The target is a Rap1a immunity protein domain-containing protein from Alteromonas.

Target sequence: MKNALIAALLVVFSSSVTGRGMTNIEYADILKEKSLGMIVFASTLSGITDGYQSAQAYKDANGYSADEWEFFCADDLTTIRTKDLQTQYHEWIVEKGEENGKIMKMPLATTISYFLYEQYPSCSTK

Starting minibinder: SADDTIEDIIDRMRAVKNLIYKTIRAMLKNKKDKKLQKDLKKILIDLKKMYKELSEELIEFIASQ

This is the structural model for those sequences.
């Protein structure tokens, strides 16, 4: 009886955790396996760029200015290997974590987006 | 190496995804050009197939390791 109750509580807590994005702390643990870390990084990056490209398509369909909605320069990313972006991100997040450790508790998708905003700013601001 | 292969497949998937979005945006910018729409829809179908095949290749490669 005791073990079944504990297992049920763990399932409930795990289910509520699956409703939020992976943190950088969790990502750091995944990085112990290089292939898995690359897949997680690439998948997260793809989700960010899918959202961004969908927003650009919406602007095209409705005649909005691309410059108003450009958060980072997606064109700058097309020539950079995913492995190189991952390396740049790891250097960036380590530096930011030394400045403010709370960033490591933030969702990976959020902090990758901040990294892109800072290192690959809108094509229009160049 | 196995890491190099995974990285290459991922880079190719990202490139194909970028082309998919460029195709969709071209369709949205040119809604009234029926001939162009037909051509772009064919391209989009091919690109989605390429993406699916790359994702299957990635999975098969990981499973073989």
């Amino acid at each position: 009886m005791k073990n079944a109750l504990i297992a049920a509580l763990l399932v409930v807590f795990s289910s509520s955790v699956t409703g939020r994005g992976m943190t950088n702390i969790e990502y750091a643990d995944i990085l112990k396996e290089k292939s898995l870390g690359m897949i997680v990084f690439a998948s997260t990056l793809s989700g960010i760029t899918d959202g961004y490209q969908s927003a650009q398509a919406y602007k095209d369909a409705n005649g909005y200015s691309a410059d108003e909605w450009e958060f980072f320069c997606a064109d700058d990313l097309t020539t950079i290997r995913t492995k190189d972006l991952q390396t740049q991100y790891h250097e960036w997040i380590v530096e930011k974590g030394e400045e403010n450790g709370k960033i490591m508790k933030m969702p990976l998708a959020t902090t990758i987006s901040y990294f892109l905003y800072e290192q690959y700013p809108s094509c229009s601001t160049k | 190496s196995a890491d190099d292969t995974i990285e290459d497949i991922i880079d190719r998937m990202r490139a194909v995804k970028n082309l998919i979005y460029k195709t969709i945006r071209a369709m949205l910018k040119n809604k009234k050009d029926k001939k162009l729409q037909k051509d772009l829809k064919k391209i989009l179908i091919d690109l989605k197939k390429m993406y699916k095949e790359l994702s299957e290749e990635l999975i098969e490669f990981i499973a073989s390791q």

All structures and outcomes here are computed predictions, unconfirmed by experiment.

Q: In the starting binder, our first working design, Lys17 hydrogen-bonds to target Ser46 and forms a salt bridge with target Asp50. Can I order Lys17Gln without worrying about losing binding?

A: No, predicted binding drops sharply, and the mutant has no reliable placement on the target. Glutamine can hydrogen-bond but is neutral, so the charge pairing with Asp50 probably matters.

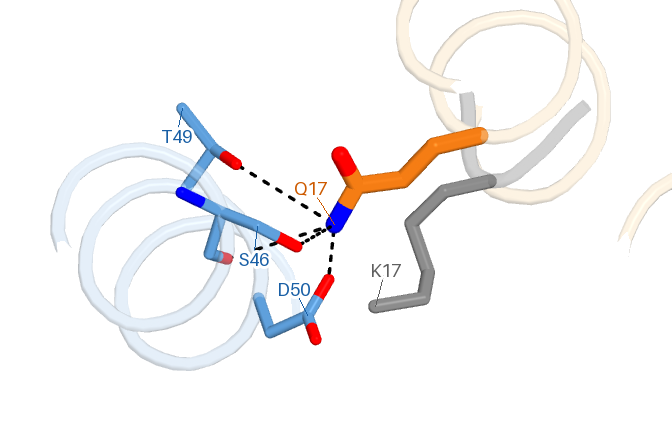
Lys17Gln beside target Ser46, Thr49 and Asp50, with the old side chain gray, the new one orange and target residues blue. Each close-up shows one of several predicted models, with close polar atoms joined by dashes; the text follows the consensus of the predictions, so the two can differ.

Q: Binder Glu7 and Asp11 both form salt bridges with target Arg81. Glu7 also lies against target Met38 and Lys83, while Asp11 hydrogen-bonds to target Thr82. Is the Glu7Arg/Asp11Gln mutant a weaker or stronger partner?

A: Much weaker, by prediction, with no settled binding position. Removing two acids and adding an arginine plausibly sets up repulsion at this basic patch, though neither mutation can be blamed alone.

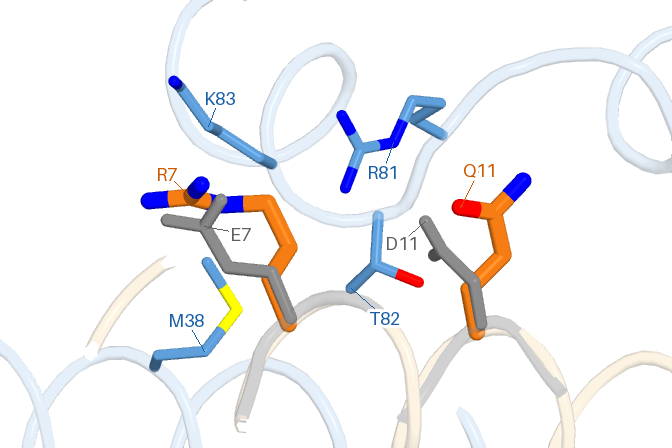
Glu7Arg and Asp11Gln, laid onto the earlier pose, near target Met38, Arg81, Thr82 and Lys83.

Q: Binder Arg14 hydrogen-bonds to target Thr82 and the backbone of Leu77 and Ile80. Binder Lys17 and Tyr21 engage target Asp50, and binder Ile62 grazes target Ile39. How does Arg14Phe/Lys17Arg/Tyr21Met/Ile62Met fare against the working design?

A: It fares far worse, and no convincing complex is predicted. Phenylalanine and methionine cannot donate the hydrogen bonds of Arg14 and Tyr21, a likely contributor among the four mutations.

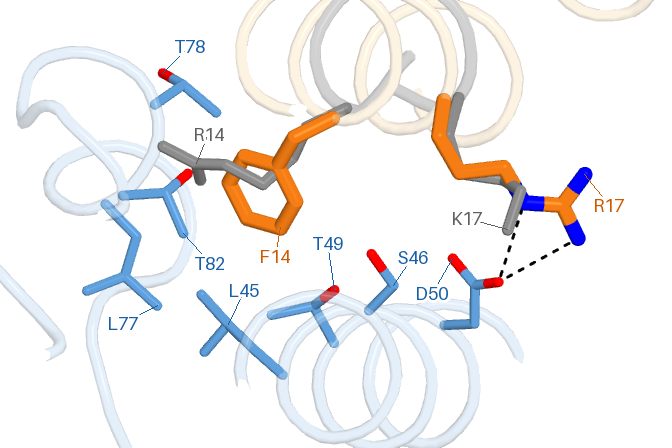
Arg14Phe and Lys17Arg among target residues including Ser46, Asp50, Leu77 and Thr82.

Q: Binder Ile6 brushes target Ser35, and binder Ile10 rests on target Met38, Ala42 and Thr82. How would you describe the impact of Ile6Pro/Ile10Thr on binding?

A: Strongly negative in the prediction, which leaves the binder's position uncertain. Proline may distort the first helix, and threonine offers less hydrophobic surface than isoleucine.

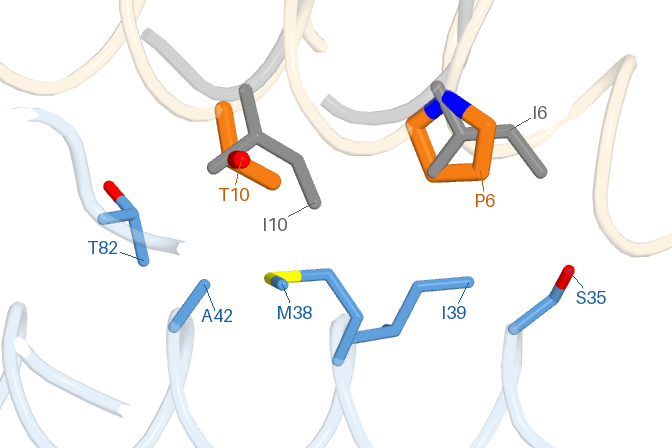
Ile6Pro and Ile10Thr near target Ser35, Met38, Ile39, Ala42 and Thr82.

Q: Binder Glu7 pairs with target Arg81, and binder Lys29 leans on target Asp60. Should Glu7Arg/Lys29Leu go into the affinity-maturation round?

A: No; it is predicted to undermine binding severely, leaving no trustworthy contacts. Arginine again lands by a basic patch, while leucine removes a positive charge beside an acid. Either could be responsible.

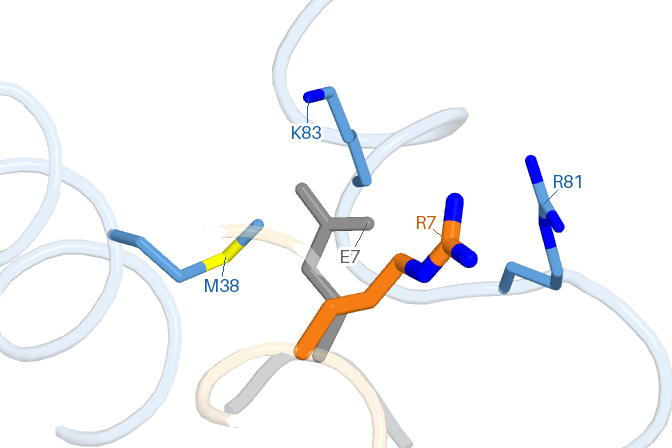
Glu7Arg beside target Met38, Arg81 and Lys83.

Q: Binder Lys17 and Tyr21 bond with target Asp50, while binder Arg25 and Lys29 meet target Asp60. I need a binder at least as good as the working design. Does Lys17Pro/Tyr21Asn/Arg25Glu/Lys29Arg clear that bar?

A: No, it falls far short, with no dependable predicted complex. A proline in mid-helix and a glutamate facing Asp60 are both plausible causes, but their effects cannot be separated from the rest.

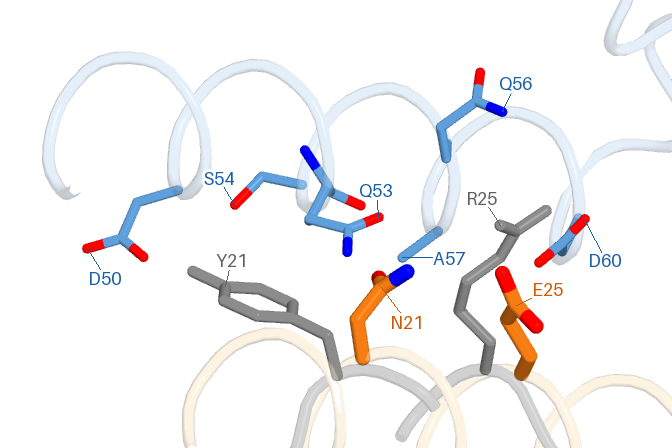
Tyr21Asn and Arg25Glu, laid onto the earlier pose, near target Asp50, Gln53, Ala57 and Asp60.

Q: Binder Ala15 has no steady target contact, and binder Leu28 sits against target Ala57 and Ala61. Can I order Ala15Lys/Leu28Asn without risking binding?

A: Yes, binding is predicted to improve, and both mutations enter the working design. Asn28 hydrogen-bonds to the backbone of target Ala57 and touches Asp60 and Ala61, while Lys15 only skims target Thr78. Binder Asn18 and Tyr21 gain hydrogen bonds to target Asp75 and Ser54, respectively, although binder Ile10 loses target Met38. A polar side chain may suit the surroundings of Asp60 better than leucine, but Lys15 could also contribute.

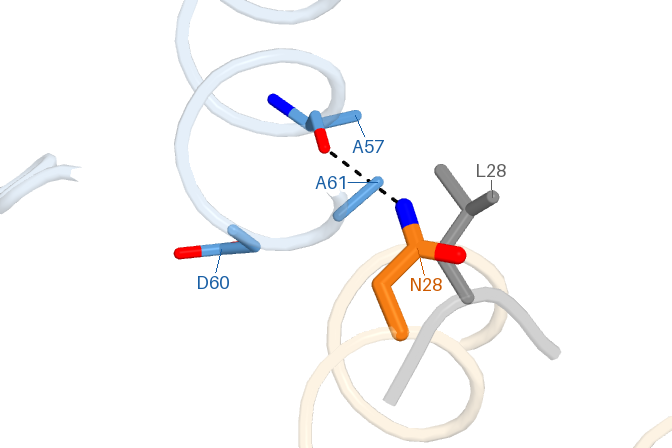
Leu28Asn beside target Ala57, Asp60 and Ala61.

Q: Binder Asp3 touches target Lys34 and hydrogen-bonds to target Ser35. Does Asp3Glu make a weaker or stronger partner?

A: Stronger, the prediction suggests, so Glu3 is kept. It stays against Lys34 but gives up the hydrogen bond. Binder Asp4 gains a salt bridge to target Lys83, and binder Ile6 and Glu7 settle against target Met38 and Arg81, respectively. The longer acid may let this end of the helix seat better.

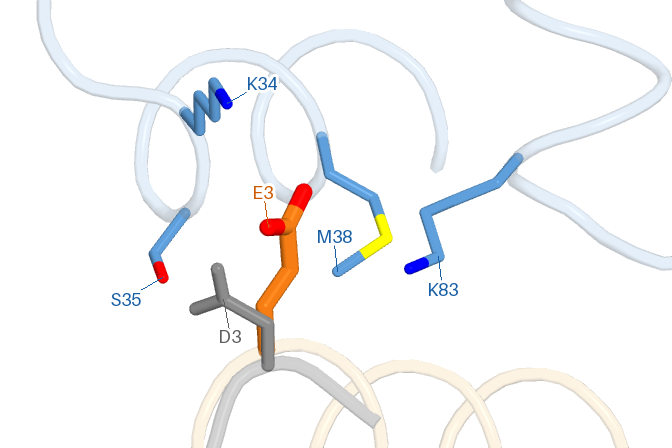
Asp3Glu, with the old binder laid onto the new pose, near target Lys34, Ser35, Met38 and Lys83.

Q: Binder Glu7 now forms salt bridges with target Arg81 and Lys83, and binder Asp11 hydrogen-bonds to the backbone and side chain of target Thr82. How does Glu7His/Asp11His fare?

A: Far worse, with no clear predicted fit. Bulky, mostly neutral histidines probably suit this basic patch poorly and may fail to reproduce the bonds to Thr82.

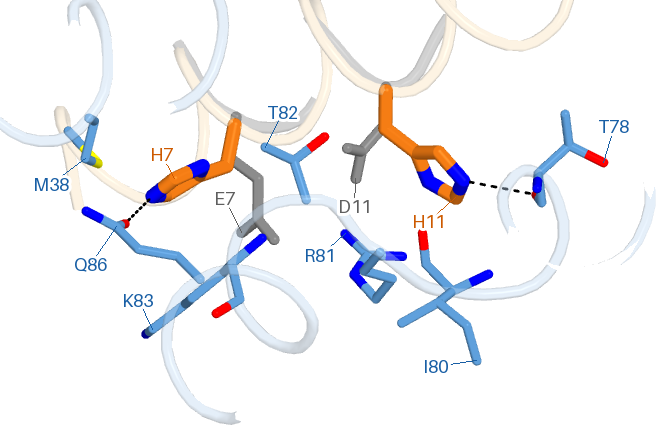
Glu7His and Asp11His among target residues including Met38, Arg81, Thr82 and Lys83.

Q: Binder Asp4 forms a salt bridge with target Lys83. What impact does Asp4Gln have on binding?

A: A negative one, as modelled. Gln4 makes no lasting target contact, which suggests that the charge at position 4 is useful. Asp4 stays.

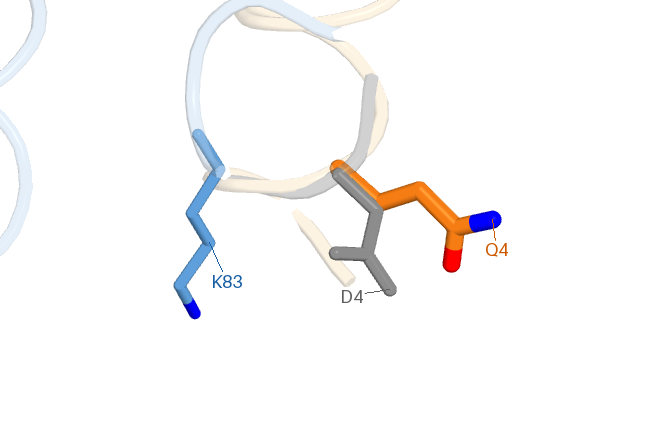
Asp4Gln beside target Lys83.

Q: Binder Glu3 touches target Lys34, binder Ile10 and Asp11 meet target Thr82, and binder Lys15 rests on target Thr78. Should Glu3His/Ile10Tyr/Asp11Gln/Lys15Glu go into affinity maturation?

A: No; expected binding falls steeply, and the mutant cannot be placed with confidence. Tyrosine may crowd the space Ile10 fills, and two acids near basic target residues disappear, but no single cause is isolated.

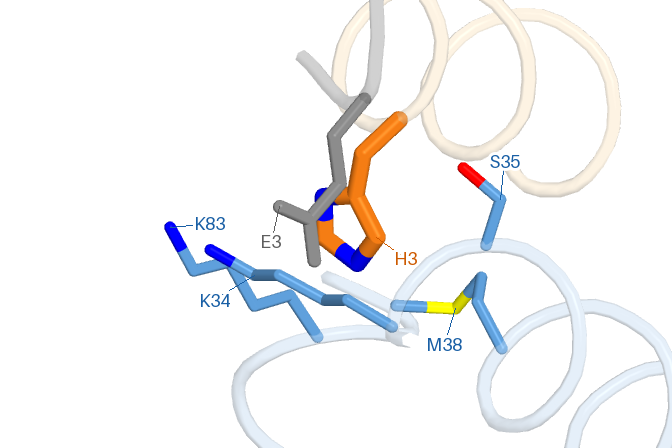
Glu3His near target Lys34, Ser35, Met38 and Lys83.

Q: Binder Thr5 has no steady target contact, while binder Glu7 engages target Met38, Arg81, Thr82 and Lys83. Binder Lys29 touches target Asp60, and Lys31, in the binder's loop, hydrogen-bonds to the backbone of target Ala61. Is Thr5Val/Glu7Ala/Lys29Arg/Lys31Pro at least as good as the working design?

A: Yes, it is predicted to surpass it, and all four mutations are carried forward. Arg29 adds a salt bridge to Asp60, Ala7 keeps only Met38, and Val5 and Pro31 make no steady target contact. Binder Ile6 loses target Met38, and binder Asp8 loses a salt bridge to target Arg81. The new charge pair may help, but with so much lost, the contacts do not fully explain the gain.

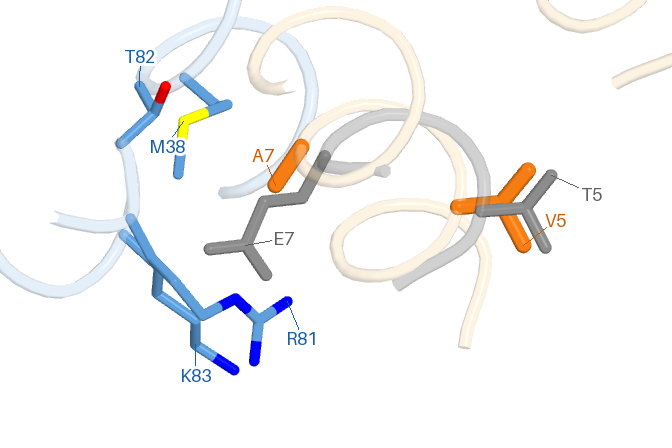
Glu7Ala and Thr5Val with target Met38, Arg81, Thr82 and Lys83.

Q: Binder Ala2 and Ile24 graze target Ser35 and Ala57, respectively. Binder Asp11 bonds to target Thr82, and binder Arg25 pairs with target Asp60. Can I safely order Ala2Phe/Asp11His/Ile24Val/Arg25His?

A: No, computed binding drops heavily, and no reliable arrangement emerges. The histidines are the likelier culprits, since they replace well-connected charged residues, though neither is tested alone.

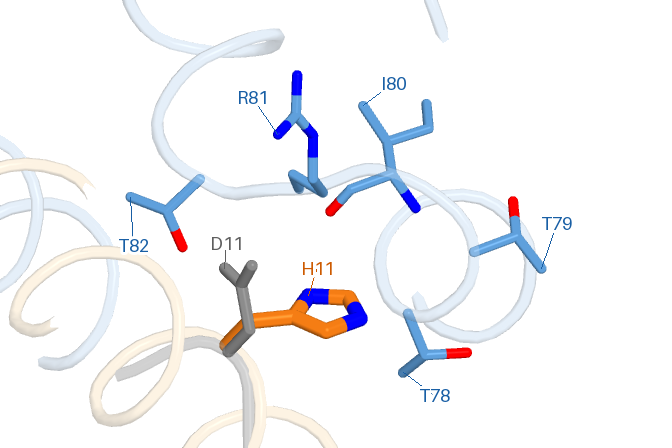
Asp11His beside target Thr78 through Thr82.

Q: Binder Ile6 now lies against target Ile39, and binder Ile10 against target Ala42 and Thr82. Is Ile6Met/Ile10Ser a weaker or stronger partner?

A: Far weaker, according to the prediction. Met6 contacts target Ser35 instead, and Ser10 scarcely reaches Ala42 and Thr82. Farther along, binder Lys17 and Tyr21 lose their hydrogen bonds to target Ser46 and Asp50, respectively. The isoleucines' hydrophobic packing may therefore help position the helix for its polar contacts.

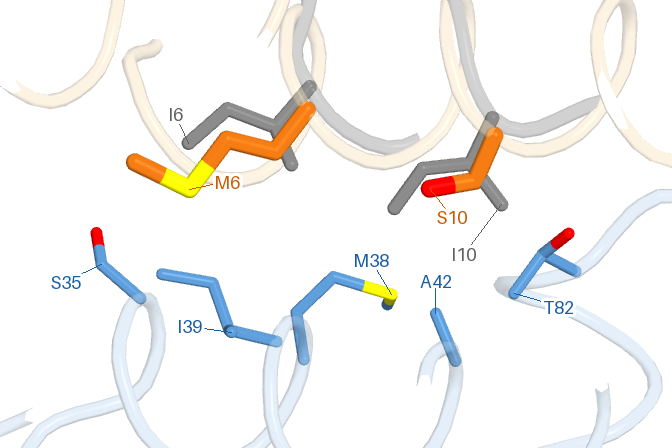
Ile6Met and Ile10Ser near target Ser35, Met38, Ile39, Ala42 and Thr82.

Q: Binder Ile6 and Ile62 both touch target Ile39, while binder Lys22 and Arg25 form salt bridges with target Asp75 and Asp60, respectively. How does Ile6Val/Lys22Arg/Arg25Ile/Ile62Leu compare with the working design?

A: It fares much worse, yielding no credible predicted complex. Three mutations are conservative, so suspicion falls on Arg25Ile, which removes a charge facing Asp60. Altered packing around Ile39 could matter too.

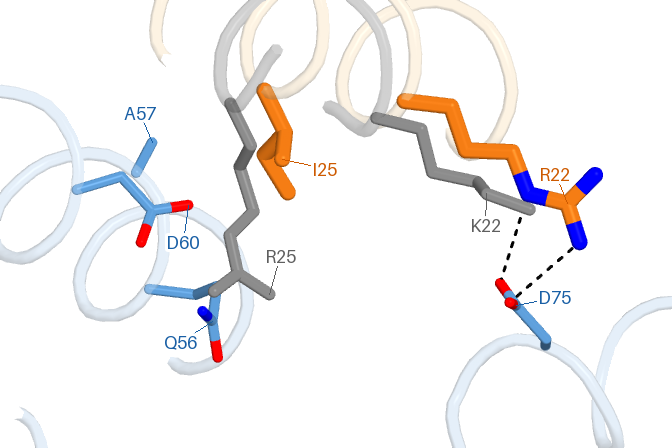
Arg25Ile and Lys22Arg near target Gln56, Ala57, Asp60 and Asp75.

Q: Binder Glu3 rests on target Lys34, and binder Arg25 lies along target Gln56 and Ala57 while pairing with Asp60. How would you describe the impact of Glu3Asp/Arg25Glu?

A: Very negative for predicted binding, with the contacts left unresolved. Earlier designs fit the target with Asp3, so the charge reversal opposite Asp60 is probably the larger problem.

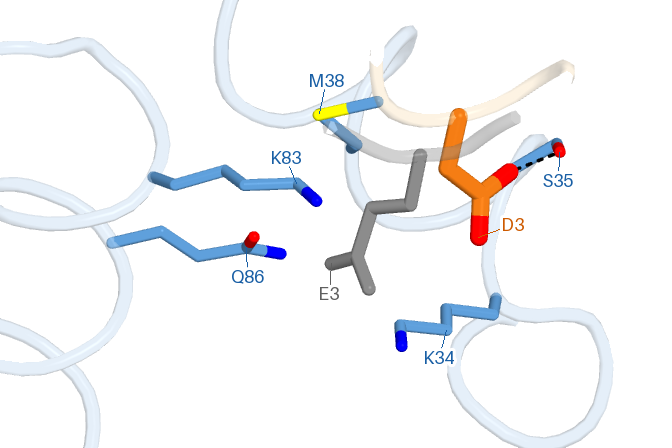
Glu3Asp near target Lys34, Ser35, Met38, Lys83 and Gln86.

Q: Binder Asp11 sits against target Arg81 and hydrogen-bonds to the backbone and side chain of target Thr82. Does Asp11Glu belong in the affinity-maturation round?

A: No; it is predicted to weaken binding greatly. Glu11 keeps the same contacts, but binder Arg14 loses target Leu45, and binder Asn18 and Lys22 lose their bonds to target Asp75. Accommodating the extra methylene may shift the helix, so length appears to matter even when charge is preserved.

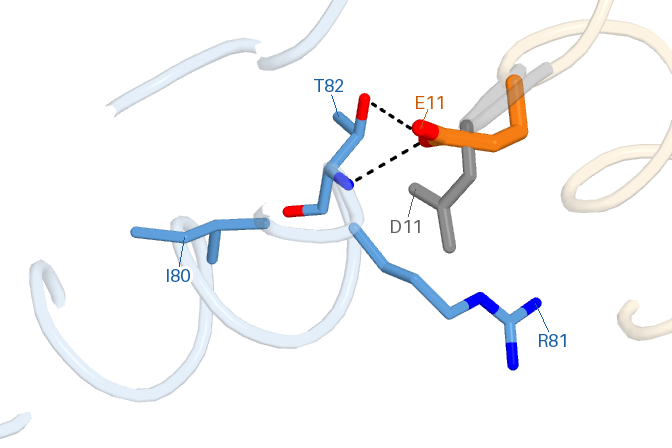
Asp11Glu beside target Ile80, Arg81 and Thr82.

The best design overall carries Asp3Glu, Thr5Val, Glu7Ala, Ala15Lys, Leu28Asn, Lys29Arg and Lys31Pro. Its interface is modelled with confidence, and its predicted binding is far better than the starting binder's.

Final sequence: SAEDVIADIIDRMRKVKNLIYKTIRAMNRNPKDKKLQKDLKKILIDLKKMYKELSEELIEFIASQ

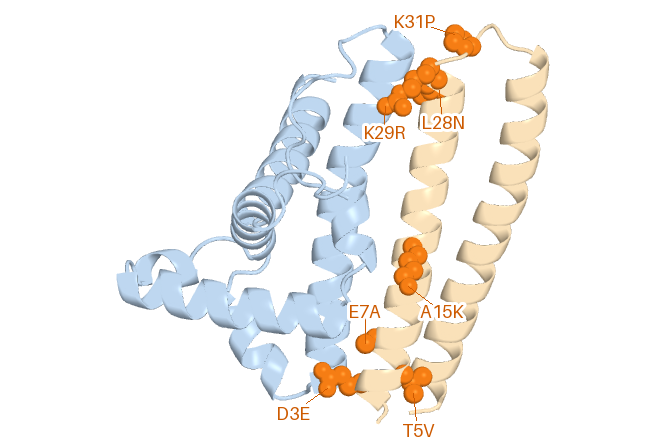
The final complex, with the target pale blue, the binder pale orange and side chains that differ from the start as orange spheres.

The predictions favor a binder whose first helix matches the changing chemistry of the target surface. Near its start they favor acids, with Glu3 and Asp4 facing target Lys34 and Lys83. Next comes hydrophobic packing, with binder Ile6, Ala7 and Ile10 against target Ile39, Met38 and Ala42, joined by Ile62 from the binder's second helix. Position 11 appears to need the short acid aspartate at target Thr82, alongside binder Arg14 donating hydrogen bonds to the target backbone.

Farther along, they favor positive charges and hydrogen-bonding groups: Lys17 and Tyr21 at target Asp50, Asn18 and Lys22 at target Asp75, and Arg25, Asn28 and Arg29 around target Asp60. Single mutations support the choices at positions 3, 4, 11 and 17, while the others rest on contacts and combined mutations.

The predictions argue against neutralizing binder Asp4 or Lys17 and against lengthening Asp11. Less directly, they disfavor replacing Arg25, putting arginine at position 7 or a small polar residue at position 10, and introducing proline within the first helix.